Minibinder mutations against a Thalassospira acylneuraminate cytidylyltransferase

The target is acylneuraminate cytidylyltransferase from Thalassospira, and the binder is an 89-residue minibinder.

Target sequence: MPSKNKLPIGGVPLIVRAINACKDSNVVDNIYVSTDDPEIKEISENENVVVPGLRPDILSDDHADIVPVIDHALNGAERYFGKTFSTLVFTDPTTPFRTGKIIRDAYSHYRQGGYESVISVCPLERKPENIFIKTDRNDLERLLDDPKVRHTRRQDMEKLCRLGNAVYVTSPEAWRKNRTLISRPIGYVDINAIEAFTIDEELDYFLAEQISLRYGV

Starting binder: GEDDPERTYENLTALEALRAVIDDLVASARPDEEEESLDAIFFAHDVFRFARGGTFVFEAAGLRFILTVRRDEDGEVLVVTLKRIRLRR

Backbone model:
Amino acid sequence: MPSKNKLPIGGVPLIVRAINACKDSNVVDNIYVSTDDPEIKEISENENVVVPGLRPDILSDDHADIVPVIDHALNGAERYFGKTFSTLVFTDPTTPFRTGKIIRDAYSHYRQGGYESVISVCPLERKPENIFIKTDRNDLERLLDDPKVRHTRRQDMEKLCRLGNAVYVTSPEAWRKNRTLISRPIGYVDINAIEAFTIDEELDYFLAEQISLRYGV
Amino acid sequence: GEDDPERTYENLTALEALRAVIDDLVASARPDEEEESLDAIFFAHDVFRFARGGTFVFEAAGLRFILTVRRDEDGEVLVVTLKRIRLRR
Repeated sequence: MPSKNKLPIGGVPLIVRAINACKDSNVVDNIYVSTDDPEIKEISENENVVVPGLRPDILSDDHADIVPVIDHALNGAERYFGKTFSTLVFTDPTTPFRTGKIIRDAYSHYRQGGYESVISVCPLERKPENIFIKTDRNDLERLLDDPKVRHTRRQDMEKLCRLGNAVYVTSPEAWRKNRTLISRPIGYVDINAIEAFTIDEELDYFLAEQISLRYGV
Repeated sequence: GEDDPERTYENLTALEALRAVIDDLVASARPDEEEESLDAIFFAHDVFRFARGGTFVFEAAGLRFILTVRRDEDGEVLVVTLKRIRLRR
């Protein structure tokens, strides 16, 4: 699905939903939108978000690594705003149901200290020992080939979580040092399946619209 | 009853199949089953999104959802069957 960030959910474009969540959080001082799309730039500017320039074509390939994209955005924000930042908050518009409260809670947890990053997480729905890798030889290998993790019990599943994708809070310093949004020690905020839902393909977009209609999000 | 009737849908796109399953899950849900039905919606979405076909089972809080998907050679959905079984109340 090209140009997903322009698509509406509940009548609101994905990029606007992300901007609104940042504003509603009341903890994001400056919003920077990284895009190669002049239409997304215009939409963002209509929401009173400054987009100083478009992302270069070399960083806009379908297969582009997110690391150089975040570097470009962070350096661009420092140049435009004329200052350095103590906190980096990342959210992707393709997680449409992330809220300002989630951003605020993640930031508050980060500010309480003891963590180099705070991420959103949600319950793990599948036993990790049942994940397999298809090899170049057309056979299977287990991702977790440790007998100790085999046969995860249901009650042990409650201790497991997966990345929820809704929000990442870290610092520019930790980002530049570690080249990741997820730096140890890692704090977390819990989110539900709706808040964690991510749009990649048309079937995902269809489900997101159904969720929006049926659950008022 | 204790178990909802098995529902079968034929000759659908993946989108049409998911819509039919969502409508069925919502319409058949008792008031105390909303969370499990939402979880079943995400389960069905994942089946249509990532699986070629087969029979898939999802269990939550005393409910069992059985989804059977059969596809043609082009990936179009020939048959979808959904059944909800109430194991414990």

The site is a mostly helical stretch near the target's C terminus. It offers nonpolar surface at Ala193, Ile194, Phe197, Leu203, Phe206, Leu207 and Ile211, an acidic cluster of Asp200, Glu201 and Asp204, and, toward the end of the chain, Gln210, Arg214 and Tyr215. The binder meets it with two helices.

Every structure here, like every gain, loss or neutral effect, is a computational estimate rather than a measurement. Each candidate is made from the best design so far, the incumbent, and compared with it.

Problem 1. Is predicted binding preserved, improved or reduced following R19W and D23E in the binder's first helix?

Solution. Reduced, so the starting design remains the incumbent. Binder Arg19 lies against target Phe206, and binder Asp23 forms a salt bridge with target Arg214. The candidate has no reliable modelled pose. Tryptophan may be too bulky, or the longer glutamate may misplace its charge, but the two effects cannot be separated.

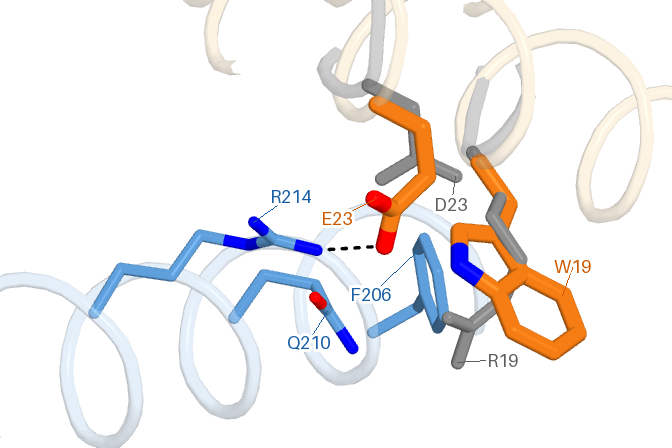
R19W and D23E beside target Phe206, Gln210 and Arg214, with old side chains in gray, new ones in orange and target residues in blue. In every panel, a dashed line is a polar contact in that particular model; the text counts only contacts that most of the models share.

Problem 2. Is the variant with L18F in the first helix and H45K in the second a gain, a loss or neutral for predicted binding?

Solution. A large loss, and neither mutation is kept. Binder Leu18 touches target Leu203 and Phe206. Binder His45 fits against target Phe197, Leu203 and Leu207 while hydrogen bonding to Asp204. With both replaced, the binder cannot be placed with confidence. A flexible lysine may be a poor substitute for the histidine ring, though this pair alone cannot assign the blame.

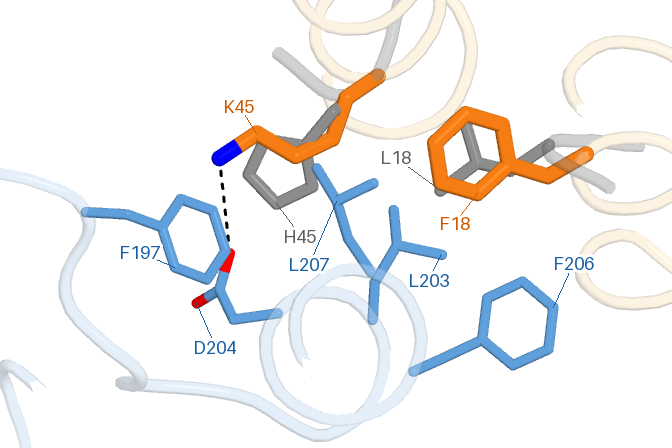
L18F and H45K with target Phe197, Leu203, Asp204, Phe206 and Leu207.

Problem 3. How does R49I, in the second helix, change predicted affinity?

Solution. It probably lowers it sharply, and the incumbent stands. Binder Arg49 forms salt bridges with target Asp200, Glu201 and Asp204 and also touches Leu203. Isoleucine is short and uncharged, so it likely leaves the acidic cluster without a partner. No dependable pose emerges.

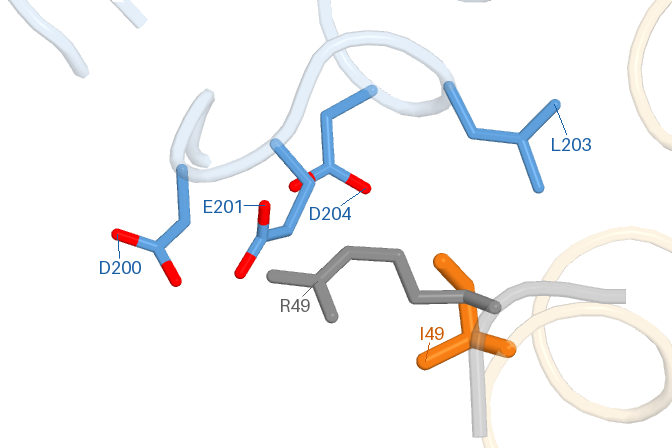
R49I with target Asp200, Glu201, Leu203 and Asp204.

Problem 4. Does F42V, in the second helix, preserve, improve or reduce modelled binding?

Solution. It reduces it, so Phe42 stays. This binder ring reaches across target Ala193, Ile194, Phe197, Leu207 and Ile211. Valine only grazes Ala193 and Ile194, and the binder shifts. Although nonpolar, valine appears too small to fill this patch.

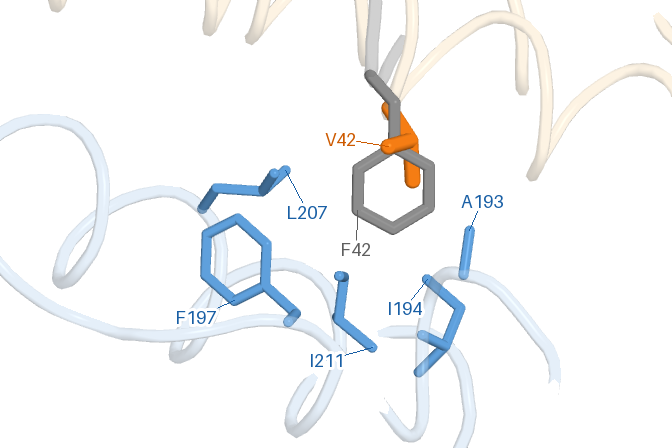
F42V with target Ala193, Ile194, Phe197, Leu207 and Ile211.

Problem 5. Should L18F alone be labelled a predicted gain, a loss or neutral?

Solution. About neutral, and the incumbent keeps Leu18. Phenylalanine retains the contacts with target Leu203 and Phe206 and adds Leu207, while binder Ile22 picks up target Phe206. The extra contact brings no clear benefit. This tolerance suggests that the loss in Problem 2 comes from H45K or from the combination.

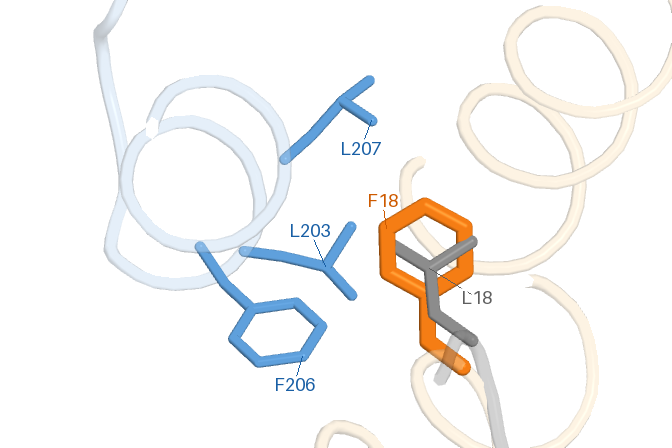
L18F with target Leu203, Phe206 and Leu207.

Problem 6. What does H45S do to expected affinity?

Solution. It probably lowers it greatly, so His45 stays. Serine can form hydrogen bonds, but it is likely too short to replace the one to target Asp204, and it has no ring to lay against Phe197, Leu203 and Leu207. The modelled complex is too uncertain to show new contacts.

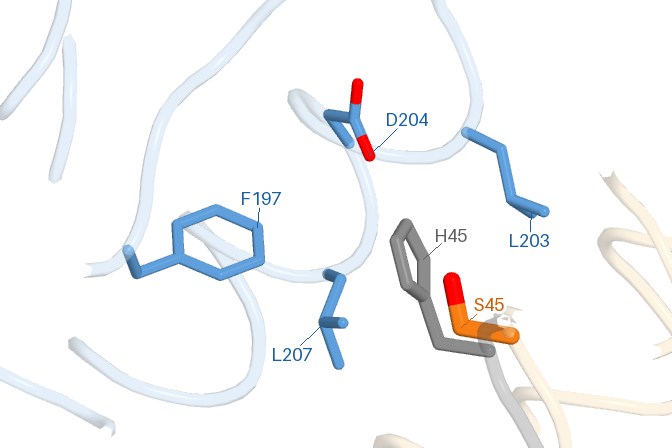
H45S with target Phe197, Leu203, Asp204 and Leu207.

Problem 7. After L18Y, is computed binding preserved, improved or reduced?

Solution. Reduced, and the mutation is dropped. Leucine sits against target Leu203 and Phe206, whereas the tyrosine variant finds no convincing placement. Since phenylalanine is tolerated, the likely trouble is the added hydroxyl, which takes up room and is costly to bury among nonpolar groups.

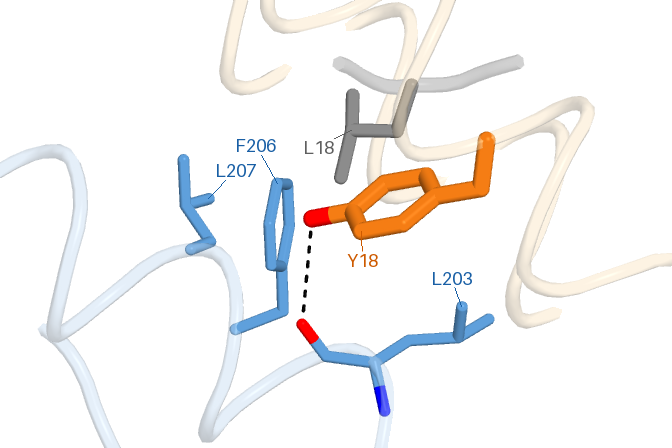
L18Y with target Leu203, Phe206 and Leu207.

Problem 8. Does R19S count as a gain, a loss or neutral for predicted binding?

Solution. A gain, and this candidate becomes the incumbent. Serine touches target Phe206, as arginine does before it. New contacts appear elsewhere: binder Leu15 with target Leu203, binder Glu34 with target Tyr215, and binder Ile41 with target Leu207. Removing a long, charged side chain may let both helices settle more comfortably.

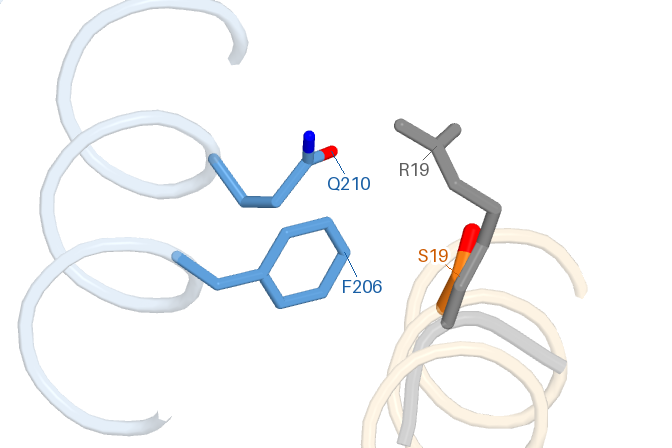
R19S with target Phe206 and Gln210.

Problem 9. How does modelled affinity respond to L38E, in the second helix?

Solution. It probably falls steeply, and the R19S design stays ahead. Binder Leu38 rests against target Ile194 and Tyr215. Glutamate would bring a charge into that largely nonpolar contact, which may be why no trustworthy pose results.

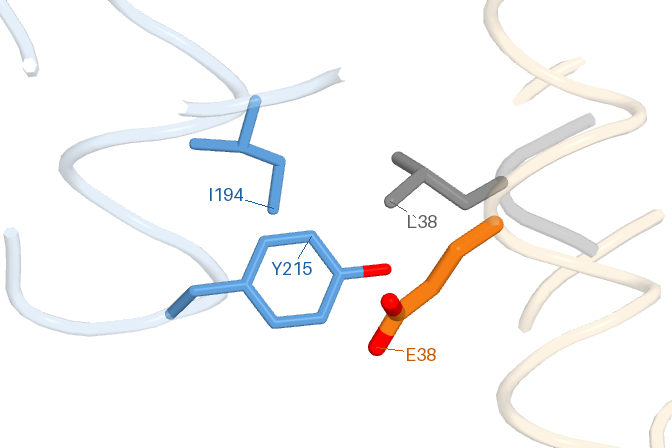
L38E with target Ile194 and Tyr215.

Problem 10. Is predicted binding preserved, improved or reduced following L38F?

Solution. Greatly reduced, so Leu38 stays. Phenylalanine is nonpolar enough for target Ile194 and Tyr215, yet the binder's placement becomes uncertain. Shape seems to matter here, and a rigid, flat ring may not fit where branched leucine does.

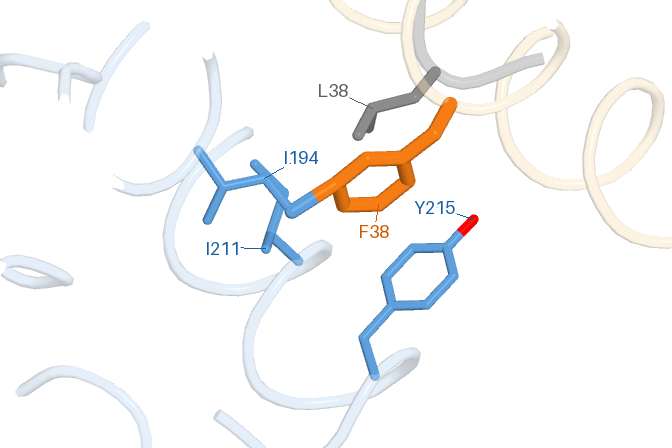
L38F with target Ile194, Ile211 and Tyr215.

Problem 11. Is F42Y a gain, a loss or neutral for computed binding?

Solution. A large loss, and the incumbent is unchanged. Tyrosine adds only a hydroxyl to the ring that covers target Ala193, Ile194, Phe197, Leu207 and Ile211, but no reliable complex is predicted. The patch plausibly has neither space nor a hydrogen bonding partner for that group.

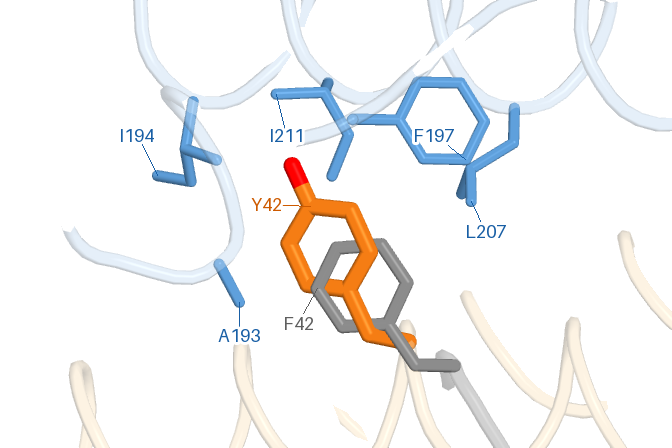
F42Y with target Ala193, Ile194, Phe197, Leu207 and Ile211.

Problem 12. How does L18K change predicted affinity?

Solution. It probably lowers it by a wide margin, so Leu18 stays. Lysine would put a charge where leucine meets target Leu203 and Phe206, and the candidate has no well-defined pose. Together with the phenylalanine and tyrosine results, this suggests that the position needs a wholly nonpolar side chain.

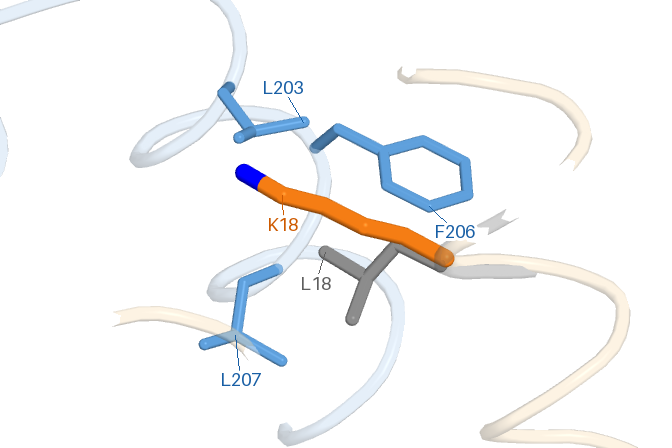
L18K laid onto the earlier design's pose, with target Leu203, Phe206 and Leu207.

Problem 13. Do E34W and L38W, both in the second helix, preserve, improve or reduce modelled binding?

Solution. They reduce it, and neither is kept. Binder position 34 trades target Tyr215 for Arg214. Position 38 leaves target Ile194, keeps Tyr215 and adds Gln210, Ile211 and Arg214. Meanwhile target Arg214 loses its salt bridge with binder Asp23 and its contact with binder Ile22, and binder Ile41 parts from target Leu207. The two large rings appear to displace useful interactions, though neither can be blamed alone.

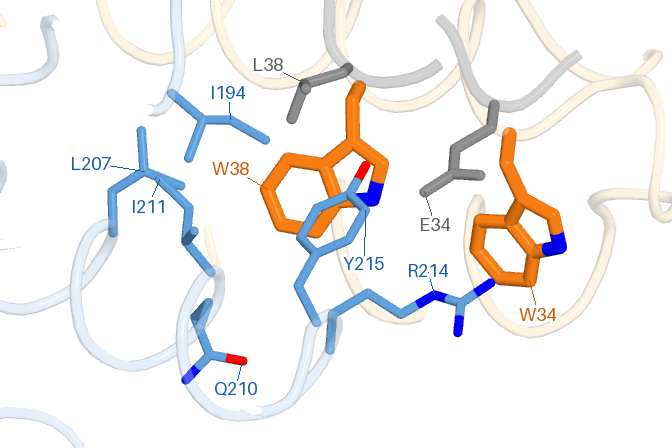
E34W and L38W with target Ile194, Leu207, Gln210, Ile211, Arg214 and Tyr215.

Problem 14. Which label fits the predicted binding of E34R: gain, loss or neutral?

Solution. Gain, and the new incumbent carries R19S and E34R. Arginine lies against target Tyr215, as glutamate does, while binder Leu15 and Ile41 lose their respective contacts with target Leu203 and Leu207. These contacts do not explain the improvement. Arginine may simply suit the aromatic ring better, since positive groups often interact well with ring faces.

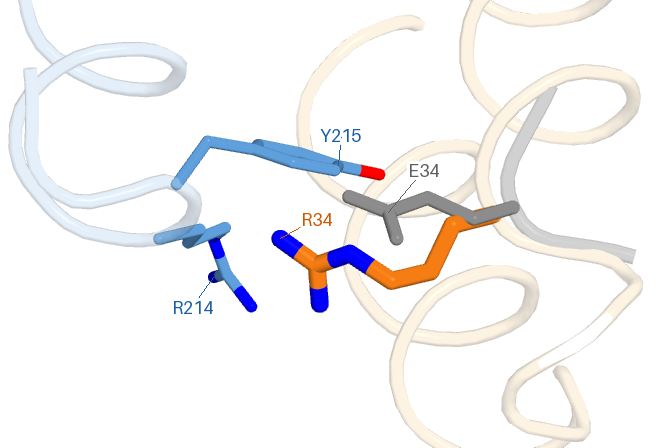
E34R with target Arg214 and Tyr215.

Problem 15. What happens to expected affinity with R34P?

Solution. It probably drops sharply, so Arg34 stays. The contact with target Tyr215 disappears, proline finds no consistent partner, and the binder adopts a different pose. Proline lacks a backbone amide hydrogen and restricts the chain, so it may also disturb the second helix.

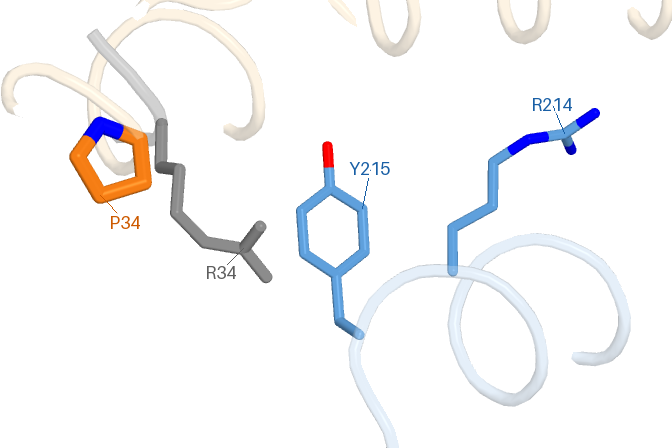
R34P with target Arg214 and Tyr215.

Problem 16. Is predicted binding preserved, improved or reduced following L15I in the first helix and F48L in the second?

Solution. Improved, and both mutations are kept. Binder position 15 still touches target Phe206, and position 48 still only brushes target Leu203. Binder Leu18 now also reaches target Leu207. A subtle repacking is plausible, but the contacts explain little, and neither mutation can take the credit alone.

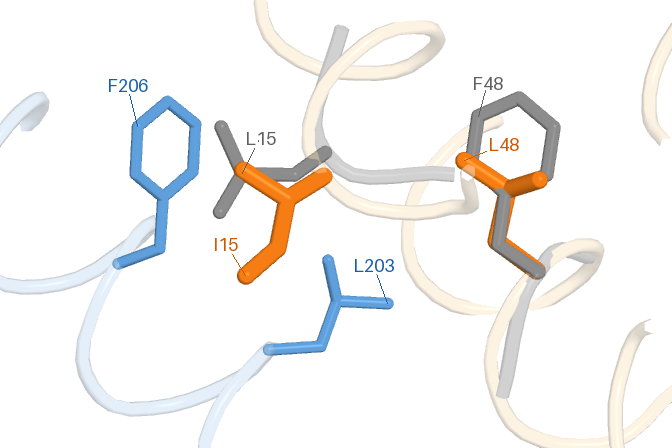
L15I and F48L with target Leu203 and Phe206.

The best design overall carries L15I, R19S, E34R and F48L. Its predicted binding is far better than that of the start, and its interface is modelled with confidence.

Final binder: GEDDPERTYENLTAIEALSAVIDDLVASARPDEREESLDAIFFAHDVLRFARGGTFVFEAAGLRFILTVRRDEDGEVLVVTLKRIRLRR

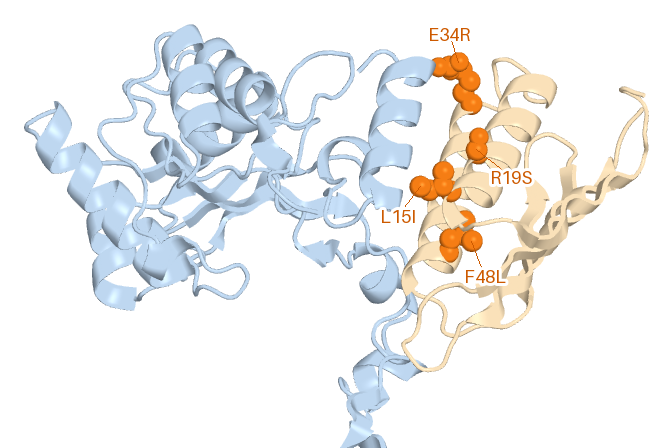
The whole final complex, with the target in pale blue, the binder in pale orange and the side chains that differ from the start as orange spheres.

For this target, the predictions favor a closely fitted nonpolar center with polar partners around it. On the binder's second helix, they favor Phe42 in the patch around target Phe197, Leu38 against target Ile194 and Tyr215, His45 for both packing and a hydrogen bond to target Asp204, and Arg49 facing the acidic cluster. Arginine is the best of the residues tried at binder position 34, beside target Tyr215.

On the first helix, they favor leucine or phenylalanine at position 18 and a small serine at 19, both against target Phe206. Binder Ile15 and the second helix's Leu48 are supported only as a pair. Binder Ile22, Asp23 and Val26 meet target Arg214, though none is tested alone.

The predictions argue against charge at binder positions 18 and 38, a ring hydroxyl at 18 or 42, and small replacements at 42 or 45. They also disfavor aromatic rings at 38, proline at 34, and trading the positive charge at 49 for a short nonpolar side chain.